# Shaping a minibinder against the ferric uptake regulation protein

The starting design is a 70-residue minibinder that lays its first strand alongside a strand of its target, the ferric uptake regulation protein from Bacillota.

Target sequence: MSWENYLKENGMRVTAGRISILNIIESSDKGLSAENIYCECKKQNENLNLSTIYRTLELLEEKDIIKKINIDGPAIYILKKESHKHTLKCDVCHKCVEIPCPMEEIEEAIKAKVGFSLTEHKLELNGICDQCKKQIKININKL

Starting binder sequence: SNGIGEELLTMKVEMKKGKNTFKVDVDLNKETADAVMVDKNGNTSPQMKKDEERFKPLMMALARKLRAQA

Predicted complex (target, then binder):
């Protein structure tokens, strides 16, 4: 599906600037900062100022078309992949709680910072669920 | 924060690059990240050890971000 049709289906105005930004992000093997996107737009004779690029990225993120990753250093942007959820296992009650998948962020951060592409992952998260955290706080405050 | 949620305490990640396996254990209470990268035979190399050290701060930063969001 072309980006033109995709934007229409998402209720967005189709502009050359939006198409250019999406194409640049899609064609990159790694996540790009807003400055990277700005430089690539200029190379392609798309005369967008940086404020327009930030506003466009904000809109695309709001529409769940791209994802902003700002783990360490400047934020980078990638196309939103079909998301899945991972589980956090509570160490107190042993229930599993769903959380948003962070692996796209891990993979893109590693590619951007280290130049290392990953093919498979497994993720185990342990912690304290919201209910148990509230109960522990209540028990501490009972004096 | 605006979200009342889970508090992440540990994060164990296993990732693969081709035939190499990267394992990281983050403990947010101890503020430690232990990383190991090995090939399919369990062997390591100087380049893999260098990659391990570059990955540790990224995984710690991710775990801290996830804890702050929960």
């Amino acid at each position: 599906m072309s980006w033109e049709n995709y934007l229409k289906e998402n209720g967005m105005r189709v502009t050359a600037g939006r198409i250019s930004i999406l194409n640049i992000i899609e064609s990159s093997d790694k996540g790009l900062s807003a400055e990277n996107i700005y430089c690539e737009c200029k190379k392609q004779n798309e005369n967008l100022n940086l404020s327009t690029i930030y506003r466009t990225l904000e809109l695309l993120e709001e529409k769940d078309i791209i994802k902003k990753i700002n783990i360490d250093g400047p934020a980078i942007y990638i196309l939103k992949k079909e998301s899945h959820k991972h589980t956090l296992k509570c160490d107190v009650c042993h229930k599993c709680v769903e959380i948003p998948c962070p692996m796209e962020e891990i993979e893109e951060a590693i590619k951007a910072k280290v130049g290392f592409s990953l093919t498979e992952h497994k993720l185990e998260l342990n912690g304290i669920c919201d209910q148990c955290k509230k109960q522990i706080k209540i028990n501490i405050n009972k004096l | 924060s605006n979200g009342i949620g889970e508090e992440l305490l540990t994060m164990k990640v296993e990732m693969k690059k081709g035939k190499n396996t990267f394992k990281v254990d983050v403990d947010l209470n101890k503020e430690t990240a232990d990383a190991v990268m090995v090939d399919k035979n369990g062997n390591t190399s100087p380049q893999m050890k260098k990659d391990e050290e570059r990955f540790k701060p990224l995984m710690m930063a991710l775990a801290r971000k996830l804890r702050a969001q929960a």

Backbone hydrogen bonds join that binder strand to the target between Thr119 and Ile128. Beside it, the binder's helix covers a nonpolar target surface that includes Pro102, Ile106, Ile110, Val114 and Phe116.

All structures and outcomes here come from computer predictions, and none is measured. Each mutant is compared with the parent sequence, meaning the best binder up to that point.

## The rim of the interface

What does K17R do in the loop after the binder's first strand? It is predicted to be harmless, and the parent sequence stays as it is. Arginine keeps both lysine's positive charge and its contact with target Phe116.

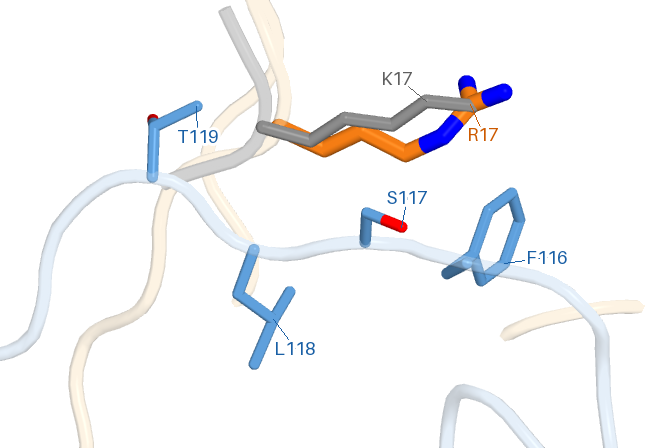
K17R, with the old side chain in gray, the new one in orange and target Phe116 through Thr119 in blue. These views use one predicted model apiece and draw its polar contacts as dashes; the text counts only contacts that most of the models share.

How does K65H fare in the binder's helix? It is computed to be neutral and is not kept. A salt bridge to target Glu105 gives way to a contact with target Ile71, suggesting that the charge pair is dispensable.

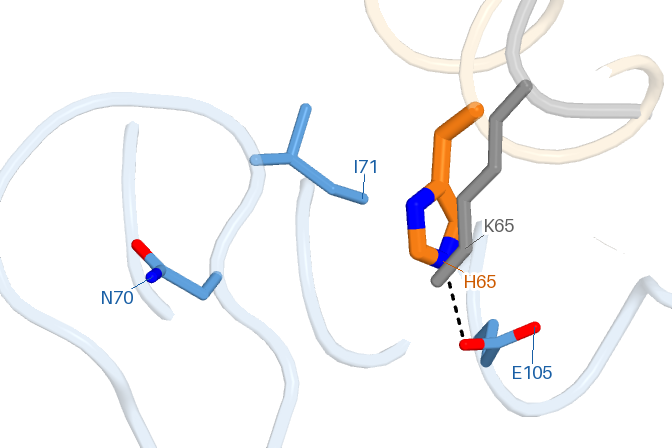
K65H beside target Asn70, Ile71 and Glu105.

What if K17D reverses the charge in the binder's loop? This is predicted to strengthen binding, and the mutant becomes the parent sequence. The shorter aspartate only grazes target Phe116 through Thr119, whereas lysine rests against Phe116, and binder Glu6 loses touch with target Leu88. These contacts do not explain the gain.

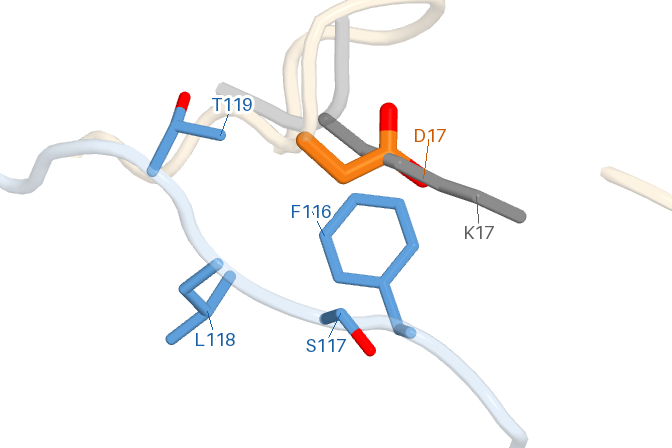
K17D beside target Phe116, Ser117, Leu118 and Thr119.

Does N20M, in the binder's second strand, make a difference? It is computed to be neutral and is set aside. Methionine reaches target Phe116, where asparagine has no lasting partner, and binder Glu6 picks up target Leu88 and Cys129. Extra contact alone need not improve a design.

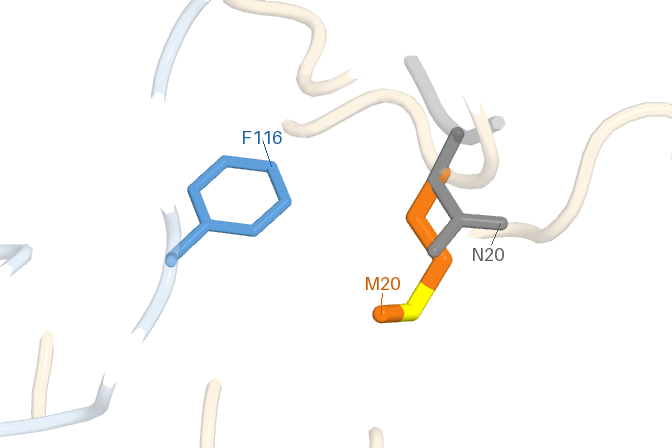
N20M with target Phe116.

What follows from I4K, near the binder's N-terminus? The substitution is predicted to be helpful and is carried forward. Isoleucine only brushes target Asp130, and lysine finds no stable partner. The benefit may come from its neighbors: binder Gly5 gains a backbone hydrogen bond with Asp130, and binder Glu6 settles against target Leu88 and Cys129.

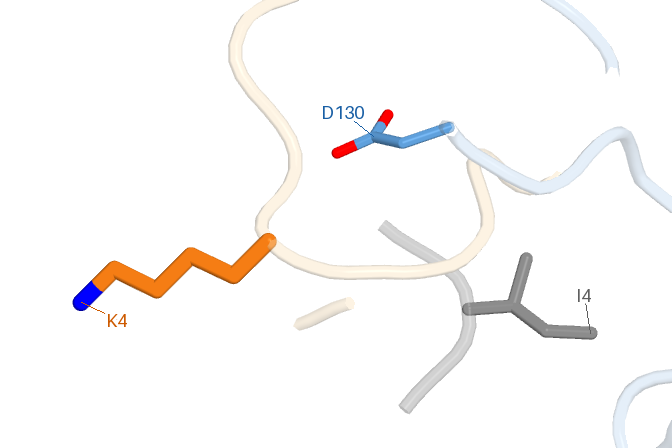
I4K near target Asp130, with the old binder overlaid on the new pose.

## The helix face and the paired strand

How does the binder's helix respond to F55Y? The change is computed to be unfavorable, so phenylalanine stays. Tyrosine keeps the contacts with target Ile110 and Val114 and adds Phe116, but its hydroxyl may be poorly suited to this nonpolar patch.

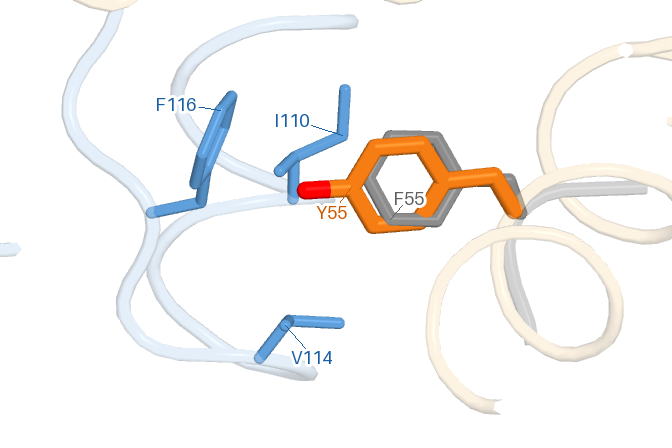
F55Y against target Ile110, Val114 and Phe116.

What does E6M do at the start of the paired strand? It is predicted to strengthen binding and joins the parent sequence. Glutamate lies among target Leu88, Cys90, Val97, Ile128 and Cys129. Methionine keeps these neighbors and also reaches target Lys89 and Lys95. A flexible, uncharged side chain probably suits this largely hydrophobic pocket better than a carboxylate, which is costly to remove from water.

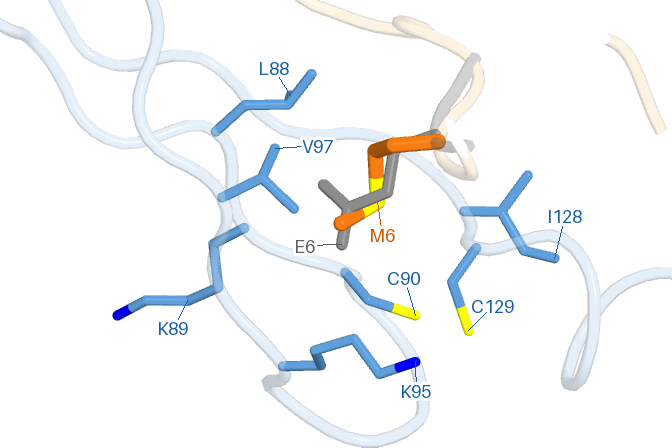
E6M among target Leu88, Lys89, Cys90, Lys95, Val97, Ile128 and Cys129.

What happens when that strand takes L8E and E14Y together? The pair is predicted to weaken binding greatly and is dropped. Binder position 8 trades a nonpolar contact with target Leu125 for a salt bridge to target Lys133, while Tyr14 keeps glutamate's contacts with target Lys122. Binder Leu9 loses its backbone hydrogen bond to target Asn126, and binder Met6 loses target Lys89 and Val97. Disturbed strand pairing is a plausible cause, though neither substitution can be blamed alone.

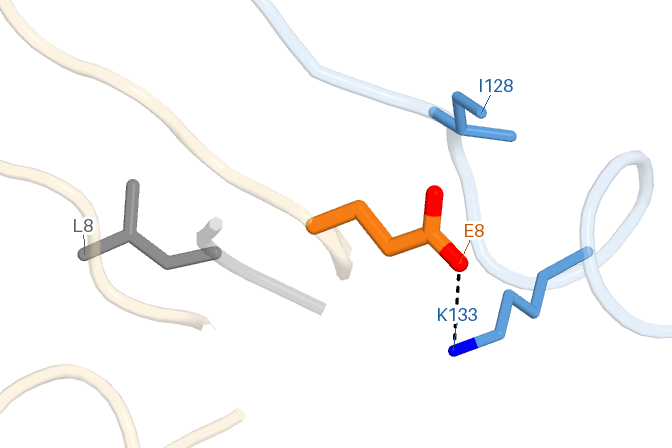
L8E near target Ile128 and Lys133, with the old binder overlaid on the new pose.

How does F55Y fare with binder Met6 in place? It is again predicted to be harmful and is discarded. Both rings touch target Ile110, Val114 and Phe116, so the hydroxyl remains a likely cause. Some contacts elsewhere also lapse, including that of binder Val13 with target Leu123.

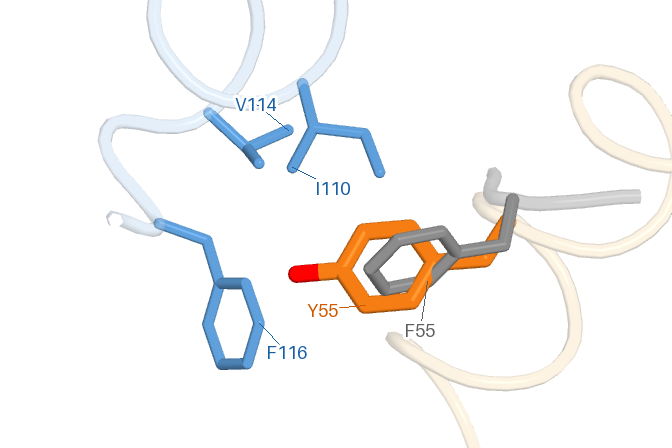
F55Y with target Ile110, Val114 and Phe116.

What comes of shortening a helix side chain with K65S? The mutant is computed to be neutral, leaving the parent sequence unchanged. Serine scarcely reaches target Glu105, another sign that lysine's salt bridge contributes little.

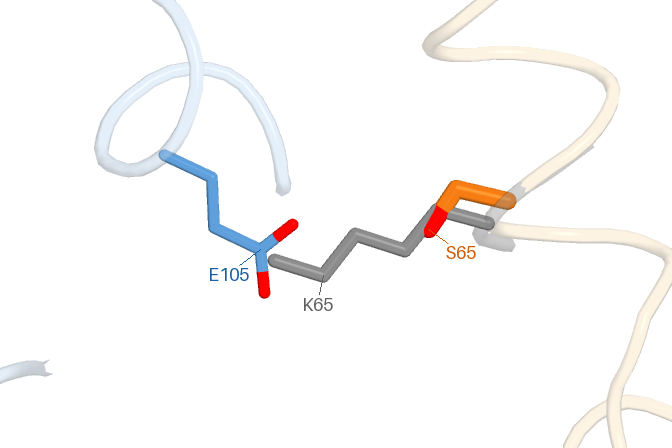
K65S opposite target Glu105.

And enlarging one with L62F? This is predicted to be harmless but no help, so leucine stays. The ring extends beyond target Ile106 to Ile71, Pro102 and Met103. Losses along the strand, including the hydrogen bond from binder Lys16 to target Thr119 that involves just one partner's backbone, may offset that wider reach.

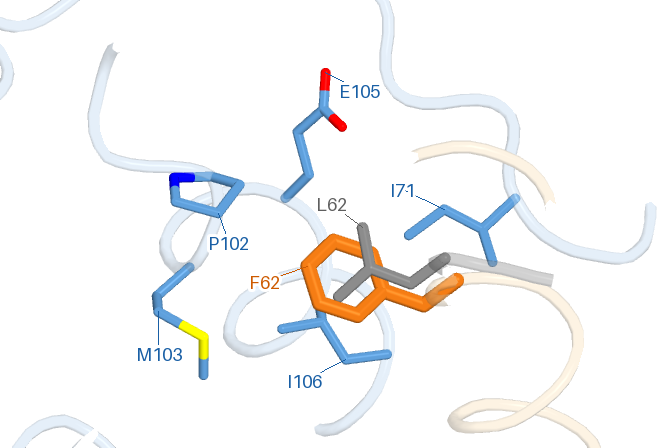
L62F among target Ile71, Pro102, Met103, Glu105 and Ile106.

What is the effect of V13K, within the paired strand? It is computed to be highly unfavorable and is rejected. Like valine, lysine touches target Met103 and Leu123, and it adds a salt bridge to target Glu107. However, binder Glu14 no longer rests against target Lys122, nor binder Met15 against Met103. Placing a long, charged side chain among nonpolar ones probably costs more than the salt bridge returns.

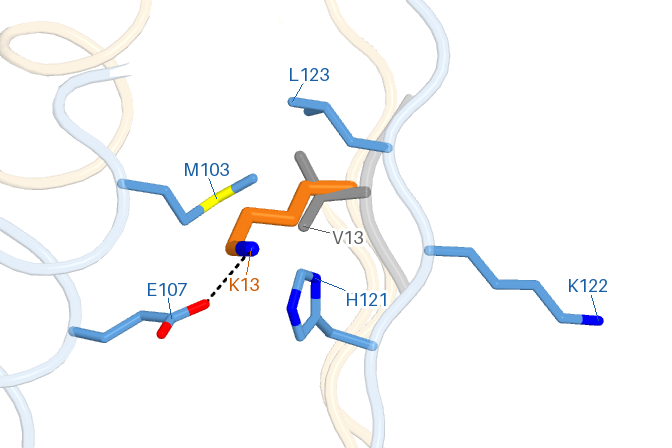
V13K with target Met103, Glu107 and Leu123.

How do L9Q in the strand and P46D in the helix fare together? They are predicted to leave binding about the same and are not retained. Glutamine preserves leucine's backbone hydrogen bond to target Asn126 and its contacts with target Gly127 and Ile128. Binder position 46 makes no persistent contact with either side chain.

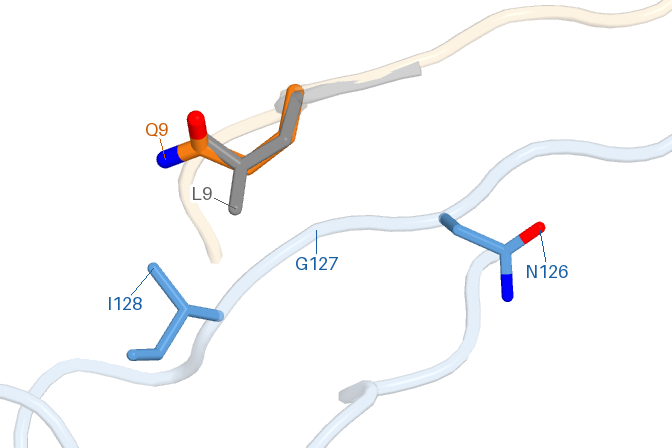
L9Q alongside target Asn126, Gly127 and Ile128.

What about F55M in the helix combined with A70L at the C-terminus? The pair is computed to be favorable, and both enter the parent sequence. Methionine meets the same target residues as phenylalanine: Ile110, Val114 and Phe116. Leucine rests against target Leu88, which alanine hardly reaches. Either a more adaptable fit or the added nonpolar contact could be responsible, since neither substitution is tested alone.

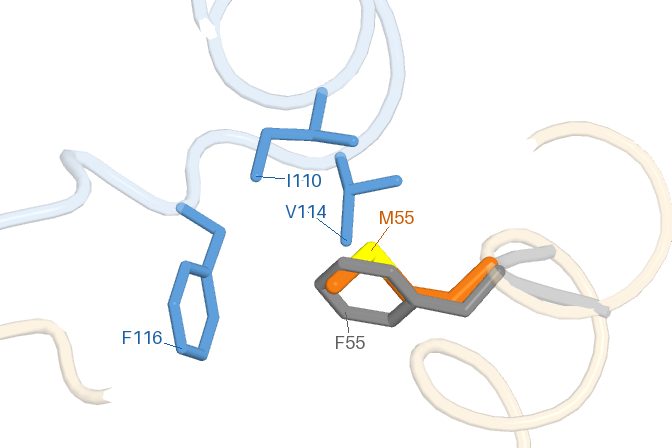
F55M against target Ile110, Val114 and Phe116.

Does K65N matter in this helix? It is predicted to be harmless, and the parent sequence keeps lysine. Asparagine gives up both the contact with target Ile71 and the salt bridge to target Glu105, so neither appears essential.

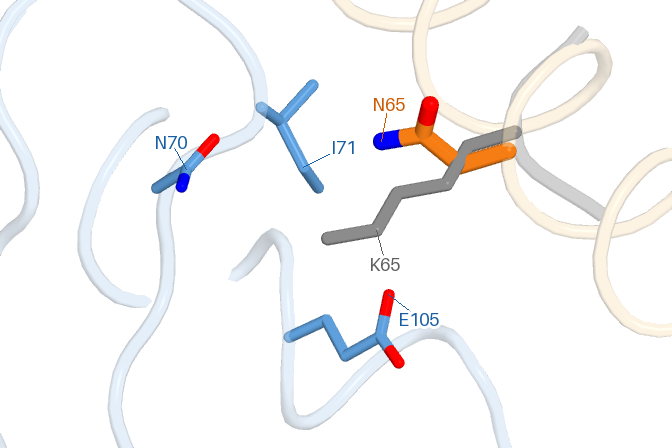
K65N near target Asn70, Ile71 and Glu105.

## The pocket at the start of the strand

What do G5L and L8H do together? They are predicted to be very harmful and are not kept. Binder Leu5 meets target Leu88, Cys90 and Cys129 but lacks glycine's backbone hydrogen bond to target Asp130. Binder position 8 shifts from target Leu125 to Ile128, and binder Met6 loses target Cys90, Val97 and Ile128. The new leucine may crowd the pocket, or histidine may replace Leu8 poorly, but this mutant cannot separate the two.

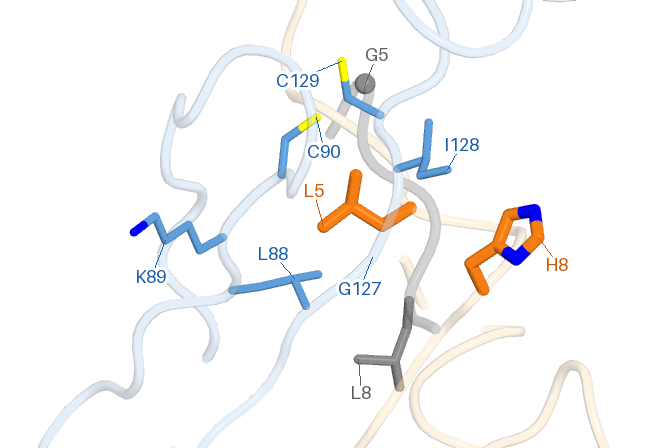
G5L and L8H near target Leu88, Cys90, Ile128 and Cys129, with the old binder overlaid on the new pose.

What does M6A do in the same region? It is predicted to weaken binding, so methionine stays. Alanine retains only target Leu88, giving up Lys89, Cys90, Val97, Ile128 and Cys129, and binder Leu70 also loses Leu88. A methyl group seems too small to fill the pocket.

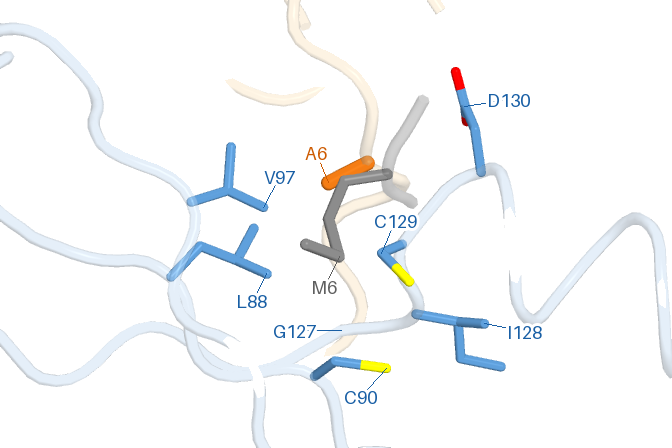
M6A among target Leu88, Cys90, Val97, Ile128 and Cys129.

## The whole interface

The best design carries I4K, E6M, K17D, F55M and A70L. It is computed to be far more favorable than the start, and its interface is predicted with confidence.

Its sequence: SNGKGMELLTMKVEMKDGKNTFKVDVDLNKETADAVMVDKNGNTSPQMKKDEERMKPLMMALARKLRAQL

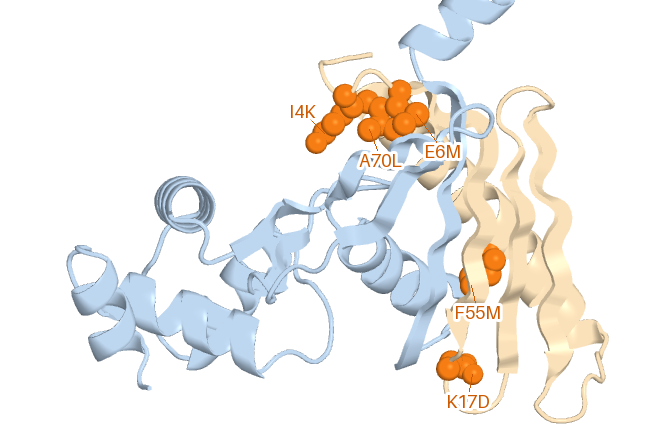
The final complex, with the target in pale blue, the binder in pale orange and the side chains that differ from the start as orange spheres.

The predictions favor a binder strand that stays paired with target Thr119 through Ile128, supported by nonpolar side chains. On the binder, that means a long methionine at position 6, valine at 13 and probably glycine at 5 and leucine at 8. They also favor a hydrophobic helix face over target Ile106, Ile110, Val114 and Phe116, with binder Met55 and Leu70 as a pair. In the binder's loops, Lys4 and Asp17 are preferred, for less evident reasons.

Binder position 65 tolerates several polar side chains, and extra bulk at 20 or 62 brings no predicted gain. The changes to avoid are tyrosine at 55, alanine at 6, lysine at 13 and combinations that pull position 8 away from target Leu125, even when they offer a new salt bridge.